Engineer: The target is 2,5-diamino-6-ribosylamino-4(3H)-pyrimidinone 5'-phosphate reductase from Rhizoctonia solani.

Target sequence: MSSASGPPEFLTSVISARDTAPRTIEQQKRARVTLTYAQSLDAKIAGAGGLPLTISCDESMVMTMRTMHQGILVGVQTVLNDDPQLNVRRLPPRDTPYPCPRPVILDSYLRTPPTCKLLQNFAAGNGLAPYIIYGMPLLDFGESKEIKRRKAVLEDAGAILITGFEQDGQIDLAGALRLLKHRGIHSVMVEGGQRVISSMLTGRHIDGSPLVDALIITVSPSLIGSDGVGVLQQGRKLPSLKHVQSEQFGTDTVIACRLAD

Starting minibinder: MKIGYLDVYDSIEEAEKALREYLKNNEPADAVGLIVILEKSLADEAARRLKRVVREEYGENVRVLVQAQENPDNPGKIDIQVGRVRKERRR

The two are predicted to dock like this:
């Protein structure tokens, strides 16, 4: 049985209700997070060796969700693998323009190509300048000559670079969400890749609460098997989930949850 | 690794007070995240004062990174971040 509501109604009931909830002073210091991704019924997001799956979310769902967030966050590996546009397109016409979210790239070592679509779209007037959050060197003082060079190239291409905290090649996500709030990004949609999804699910803010405020998973009726790539890392304590809403869109089921302690 | 997260401050005095309170009342941190929004001309003074706070609380052999970063949303001003706070290893 297909869903009785469309993507805008589903997303409004999940995301807008979350956004109107009262926030503590500490919660006001960071961006809200919607984590979204598609998976197989056996919880795989990629095939063996990281090969892409043939599962997909409804395009209207993804594009509508993007209009509801001030930023869209991805890891640099997703930029390298997919060269995504992260914009809003192919929605029904309306009298006012759809809002254009700011791309945010987590990129410890500034590996983002200066020629990527995100930067080309900005140069063409078809998107906001990407924010790139890169690693403040926690073990070395100062930036290496190579990092200074990469920084200059990306700034010349129009990127806005933000210094985050880094350890072992990973940007600290709790800190990143505070930096984004400081830069006027109050809400962030996070789409993937595997490492970013896993870190978002397991990470905690300083007040002990989960990083993710809304989890929206598209479940395809498919099985990938044990060789597929899941989102969970061994040995990490996971938050509890509270079901918010589920609906069928085409052959897929979309499940929205809130994370609890 | 332990990262202490503080707030955004509009003055060096407020940042110093908050940083000192954090360092006194918590286990030693490897990094402390705070932002001070200042006129660009005050960056060197801010860095010296924030480093001094860390050294007064953690000792003279502490290595402190303070980084200034321009913020396009606040033209003519900079964000000051305090980074790594670590005691120097004995020789």
């Amino acid at each position: 049985m297909s869903s009785a509501s469309g993507p805008p109604e589903f997303l409004t009931s999940v995301i807008s209700a979350r956004d109107t909830a009262p926030r503590t002073i500490e919660q006001q210091k960071r961006a809200r997070v919607t984590l979204t991704y598609a998976q197989s019924l056996d919880a795989k997001i990629a095939g063996a060796g990281g090969l892409p799956l043939t599962i997909s979310c409804d395009e209207s769902m993804v594009m509508t969700m993007r209009t509801m967030h001030q930023g869209i966050l991805v890891g640099v590996q997703t930029v390298l693998n997919d060269d995504p546009q992260l914009n809003v397109r192919r929605l029904p016409p309306r009298d006012t323009p759809y809002p254009c979210p700011r791309p945010v790239i987590l990129d410890s070592y500034l590996r983002t190509p200066p020629t990527c679509k995100l930067l080309q779209n900005f140069a063409a007037g078809n998107g906001l300048a990407p924010y790139i959050i890169y690693g403040m060197p926690l073990l070395d003082f100062g930036e290496s000559k190579e990092i200074k060079r990469r920084k200059a190239v990306l700034e010349d291409a129009g990127a806005i670079l933000i210094t985050g905290f880094e350890q072992d090649g990973q940007i600290d996500l709790a800190g990143a969400l505070r930096l984004l709030k400081h830069r006027g990004i109050h809400s962030v949609m996070v789409e993937g890749g595997q490492r970013v999804i896993s870190s978002m699910l397991t990470g905690r803010h300083i007040d002990g609460s989960p990083l993710v405020d809304a989890l929206i998973i598209t479940v395809s009726p498919s099985l990938i098997g044990s060789d597929g790539v899941g989102v969970l890392q061994q040995g990490r304590k996971l938050p509890s989930l509270k079901h918010v809403q589920s609906e069928q869109f085409g052959t897929d089921t979309v499940i929205a949850c809130r994370l609890a302690d | 690794m332990k990262i202490g997260y503080l707030d955004v401050y509009d003055s060096i005095e407020e940042a110093e007070k908050a940083l000192r309170e954090y360092l006194k009342n918590n286990e030693p941190a490897d990094a402390v995240g705070l932002i001070v929004i200042l006129e660009k001309s005050l960056a060197d003074e801010a860095a010296r004062r924030l480093k001094r706070v860390v050294r007064e609380e953690y000792g003279e052999n502490v290595r402190v990174l303070v980084q200034a970063q321009e913020n396009p949303d606040n033209p003519g001003k900079i964000d000051i971040q305090v980074g790594r706070v670590r005691k120097e290893r004995r020789r």

Analyst: All the structures and binding outcomes here are computed, and none is measured.

Engineer: The first step puts Leu38Gly and Arg63Lys into the binder. What happens?

Analyst: Predicted binding is much stronger, making this the current lead. Position 38, on the second strand, has no lasting target contact with either residue. On the third strand, Lys63 lies against target Phe141, as arginine did. The binder shifts, bringing its Ile35 onto target Gly164 and Phe165, while its Val8 slips away from target His182. That repositioning may explain the gain, but neither mutation can be credited alone.

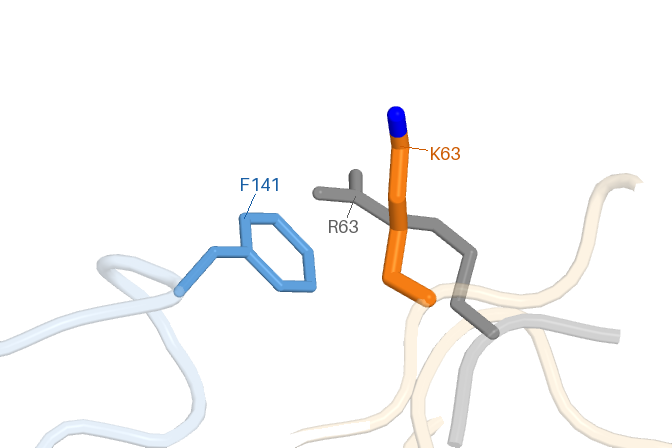
Arg63Lys beside target Phe141, with the old side chain gray, the new one orange and target residues blue. Each close-up shows one of several predicted models, with close polar atoms joined by dashes; only those that persist from model to model count as bonds in the text.

Engineer: How about Tyr5Phe with Gly33Asp?

Analyst: The pair comes out far behind in the prediction and is dropped. On the binder's first strand, Phe5 still rests on target Gly175, Arg178 and Ile206, but lacks the hydroxyl that hydrogen-bonded to target Asp172. On the second, Asp33 presses into target Met136, Leu138 and Phe165, which glycine only grazed. Burying a charge among those greasy side chains is the likelier cost.

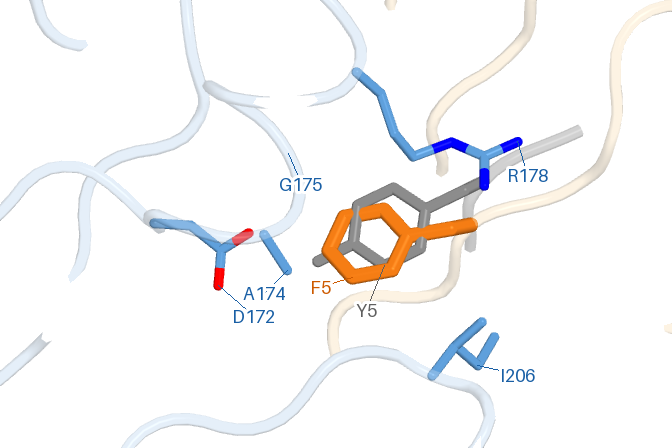
Tyr5Phe with target Asp172, Gly175, Arg178 and Ile206.

Engineer: And Ile3Leu with Leu65Tyr?

Analyst: That is a much poorer predicted binder, so the lead stands. The binder's first-strand Ile3 sat against target Phe165 and Asp172; leucine loses Phe165 and only brushes Asp172. Its third-strand Leu65 covered target Met136, Pro137 and Leu138, whereas tyrosine keeps just Met136. The binder moves too, pulling its Ile35 off the target. Reduced nonpolar packing at either site could be responsible.

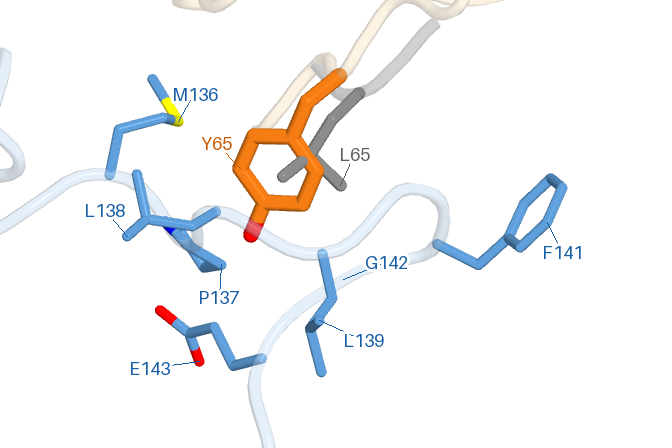
Leu65Tyr beside the target loop containing Met136, Pro137 and Leu138.

Engineer: What do Val8Leu and Gln67Glu do?

Analyst: They are predicted to stabilize the complex, and both enter the current lead. First-strand Val8 only skimmed target His182, and leucine has no persistent partner in this model. Third-strand Glu67 leans on target Thr163 just as glutamine did. The binder's Tyr5 gains a hydrogen bond to the backbone of target Gly175, but the mutated residues' own contacts don't explain the improvement.

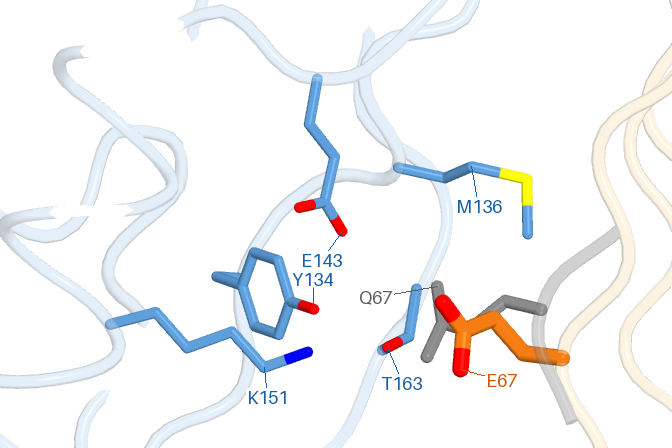
Gln67Glu with target Thr163 and nearby Met136 and Lys151.

Engineer: What about Ile35Thr and Asp79Ala?

Analyst: They are predicted to be severely damaging and are discarded. In the lead, the binder's Ile35 covers target Gly164 and Phe165, and its fourth-strand Asp79 meets target His182. Threonine makes a hydrophobic contact smaller and more polar, while alanine removes a carboxylate beside the histidine. Either could matter, but the variant has no reliable placement from which to read new contacts.

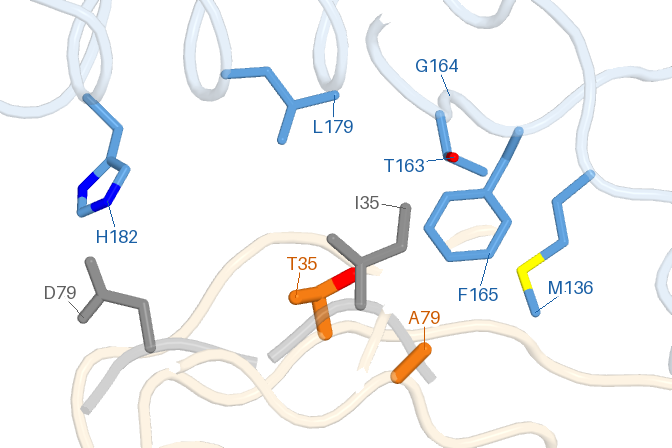
Ile35Thr and Asp79Ala with target Gly164, Phe165 and His182.

Engineer: How do Leu65Glu and Asn71Glu fare?

Analyst: Predicted binding is far weaker, and the lead is unchanged. The binder's Leu65 lay on target Met136 and Leu138, and its loop residue Asn71 touched target His182. The new arrangement is too uncertain to interpret, though a carboxylate seems a poor substitute for leucine on that oily patch. Glu71 may add to the loss.

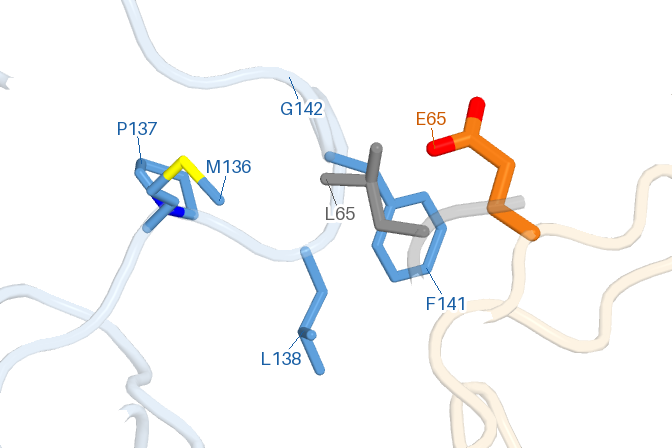
Leu65Glu near target Met136, Pro137 and Leu138.

Engineer: And Ile3Val together with Asn71Asp?

Analyst: This variant also falls far behind in the prediction and is set aside, with no trustworthy binding position. Valine shortens the side chain that reached target Phe165 and Asp172. Aspartate keeps asparagine's shape but adds charge where the binder's loop met target His182. Their effects can't be separated.

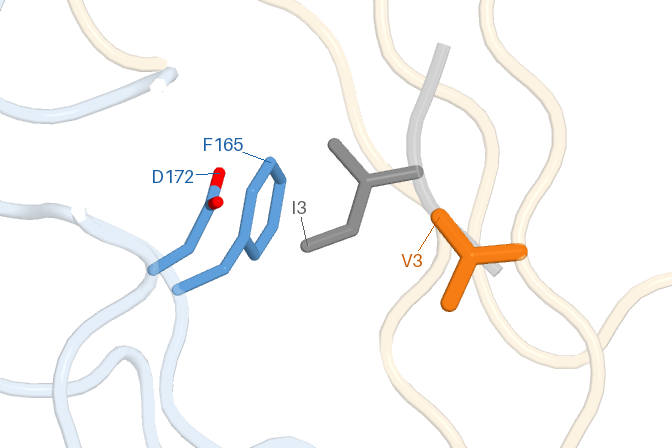
Ile3Val laid onto the earlier design's pose, with target Phe165 and Asp172.

Engineer: What comes of Gln81Met and Val82Asp, on the binder's fourth strand?

Analyst: They are predicted to be tolerated, with no real gain, so the lead stays. Gln81 nestled against target Phe165, Gly175 and Leu179 and hydrogen-bonded to the Gly175 backbone. Methionine gives up that bond but keeps the packing and reaches target Arg178, perhaps an even trade. Position 82 hardly meets target Phe165 with either residue, which may be why a charge is acceptable there.

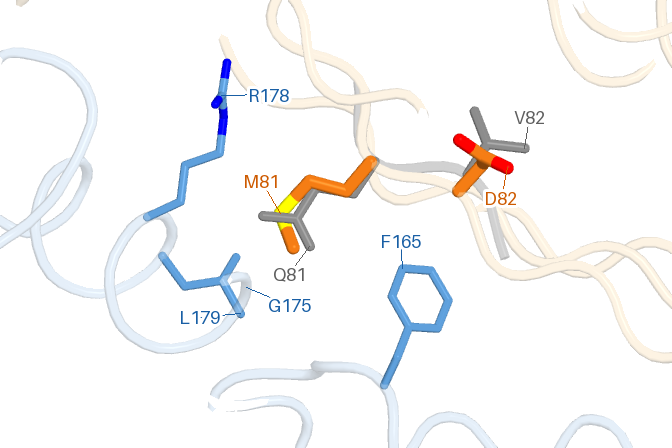
Gln81Met and Val82Asp with target Phe165, Gly175, Arg178 and Leu179.

Engineer: Suppose Tyr5Phe is paired with Leu65Phe?

Analyst: Predicted binding is about level, and the lead is retained. The binder's Phe5 loses the hydrogen bonds to target Asp172 and Gly175, yet its ring stays on Gly175, Arg178 and Ile206. Its Phe65 covers target Met136 and Leu138 like leucine. Nonpolar coverage seems to be what counts at both sites, which points toward Gly33Asp as the trouble in the earlier Tyr5Phe pair.

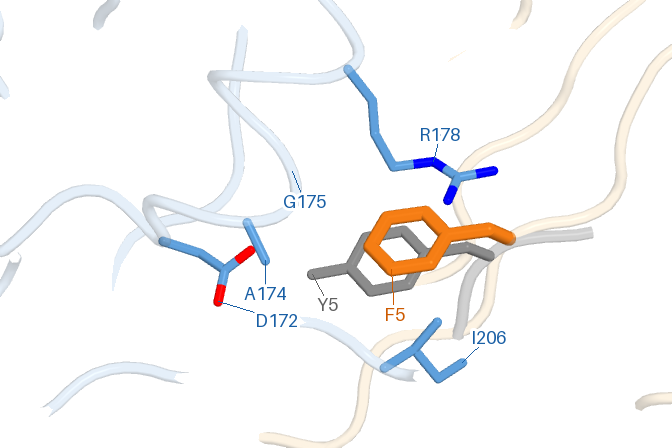
Tyr5Phe among target Asp172, Ala174, Gly175, Arg178 and Ile206.

Engineer: What about Leu65Val with Asn71Asp?

Analyst: They are predicted to destabilize the complex greatly, and neither is kept. No dependable arrangement emerges. Valine may be too short to replace leucine against target Met136 and Leu138. However, every variant with an acid at binder position 71, by target His182, has fared badly, so Asp71 is also suspect.

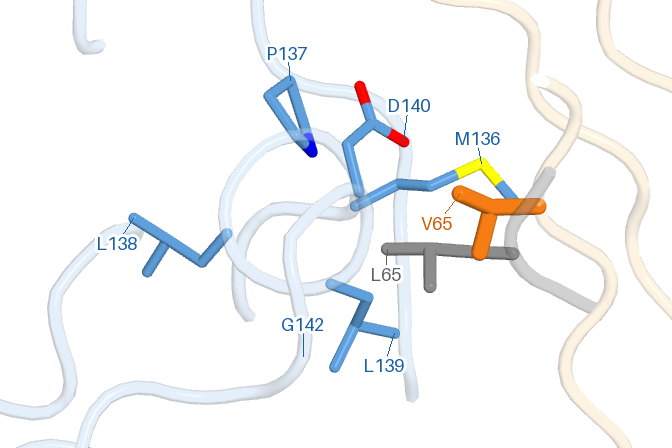
Leu65Val beside target Met136, Pro137 and Leu138.

Engineer: And Ile35Leu with Ile37Leu, both on the binder's second strand?

Analyst: The prediction is essentially unchanged, so the lead keeps its isoleucines. Leu35 holds target Gly164 and Phe165 and adds Met136 and Thr163. Leu37 stays on target His182 and adds Leu179. The broader contact brings no net benefit, suggesting that either hydrophobic shape serves here.

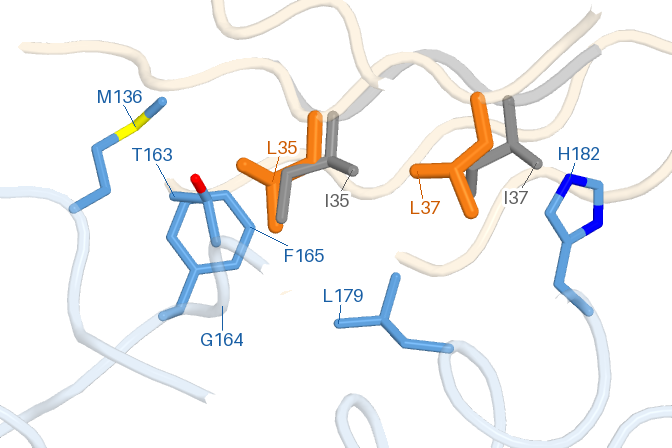
Ile35Leu and Ile37Leu with target Met136, Gly164, Phe165, Leu179 and His182.

Engineer: How do Glu70Pro and Pro72Tyr turn out?

Analyst: They give a better predicted binder, which becomes the current lead. Glu70, ending the binder's third strand, had no stable partner, whereas proline rests against target Arg183. In the following loop, Pro72 only grazed target His182; Tyr72 makes a backbone-to-backbone hydrogen bond with it and lies against Arg183. The binder's Asp73 now engages target Lys181, His182 and His186. Moving the proline plausibly reshapes the loop to fit the end of this target helix, though neither mutation is isolated.

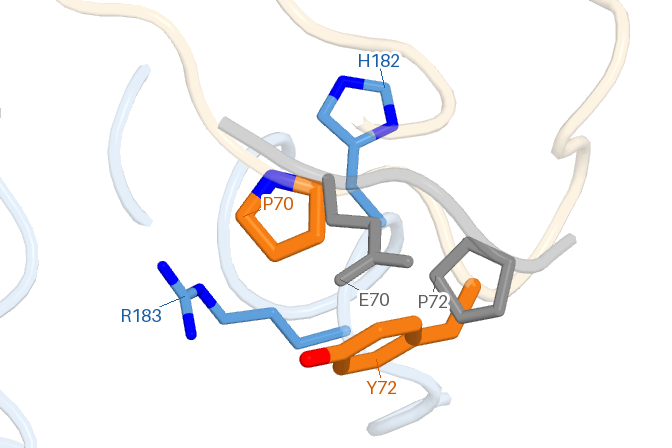
Pro72Tyr and Glu70Pro against target His182 and Arg183.

Engineer: What happens with Leu65Lys and Lys87Thr?

Analyst: Predicted binding is much weaker, so both are rejected. The binder's Lys65 only skims the target loop where leucine covered Met136, Pro137 and Leu138. In the binder's tail, Thr87 loses lysine's contact with target Phe141, and the whole binder shifts. That Phe141 contact also vanished in the favorable Val8Leu and Gln67Glu step, so the charge at position 65 is the likelier cause.

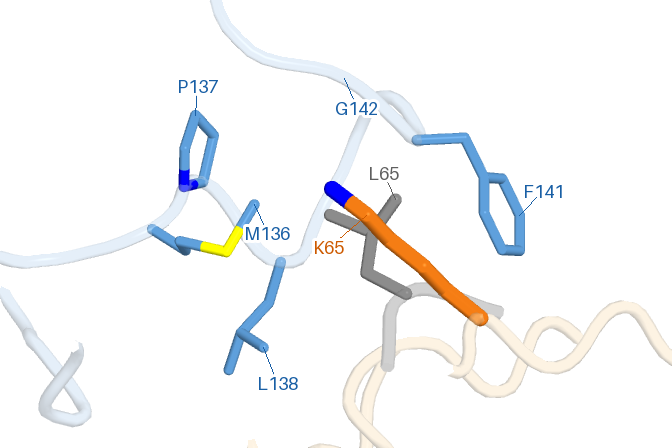
Leu65Lys with target Met136, Pro137, Leu138 and Phe141.

Engineer: And Ala31Val with Ile37Met?

Analyst: They are predicted to be neutral and are not carried forward. On the binder's second strand, Val31 settles against target Leu138, which alanine only brushed. Met37 keeps isoleucine's contacts with target Leu179 and His182, again suggesting that this site accepts different hydrophobic shapes.

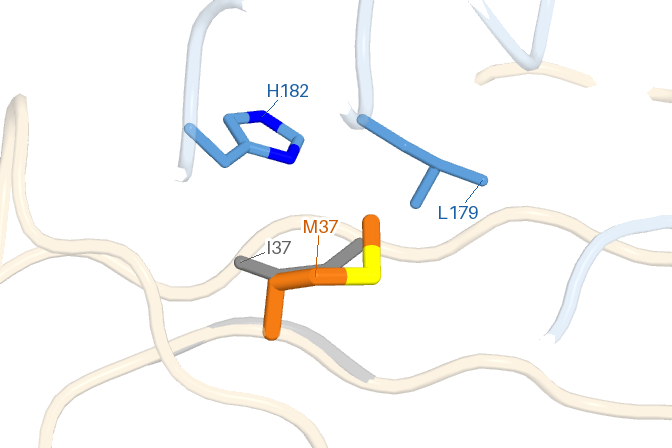
Ile37Met beside target Leu179 and His182.

Engineer: Which design is best overall?

Analyst: The one carrying Val8Leu, Leu38Gly, Arg63Lys, Gln67Glu, Glu70Pro and Pro72Tyr. It comes out far ahead of the start in the prediction, with a confidently modelled interface.

Final sequence: MKIGYLDLYDSIEEAEKALREYLKNNEPADAVGLIVIGEKSLADEAARRLKRVVREEYGENVKVLVEAQPNYDNPGKIDIQVGRVRKERRR

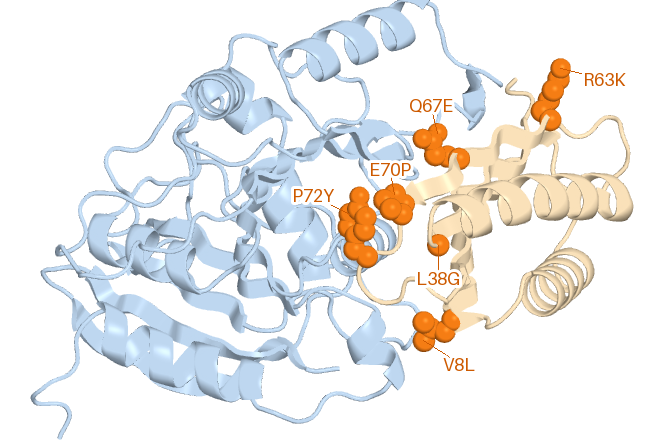
The final complex, with the target pale blue, the binder pale orange and side chains that differ from the start as orange spheres.

Engineer: What does this target want from a binder?

Analyst: The predictions favor a sheet that covers its nonpolar patches. On the binder, that means leucine or phenylalanine at 65 against target Met136 and Leu138, isoleucine at 3 and isoleucine or leucine at 35 against target Phe165, and isoleucine, leucine or methionine at 37 by target Leu179 and His182. Position 5 suits an aromatic ring over target Gly175, and 81 takes glutamine or methionine.

At the edge, the favored design has Asp7 in salt bridges with target Lys29 and Arg178, Asp79 by target His182, and Pro70, Asn71, Tyr72 and Asp73 around the target helix end from Lys181 to Arg183.

The predictions argue against charge at binder positions 33 and 65 and acids at 71, and less clearly against tyrosine or valine at 65, threonine at 35, alanine at 79, and leucine or valine at 3. Every mutation came with a partner, so these individual preferences remain inferences.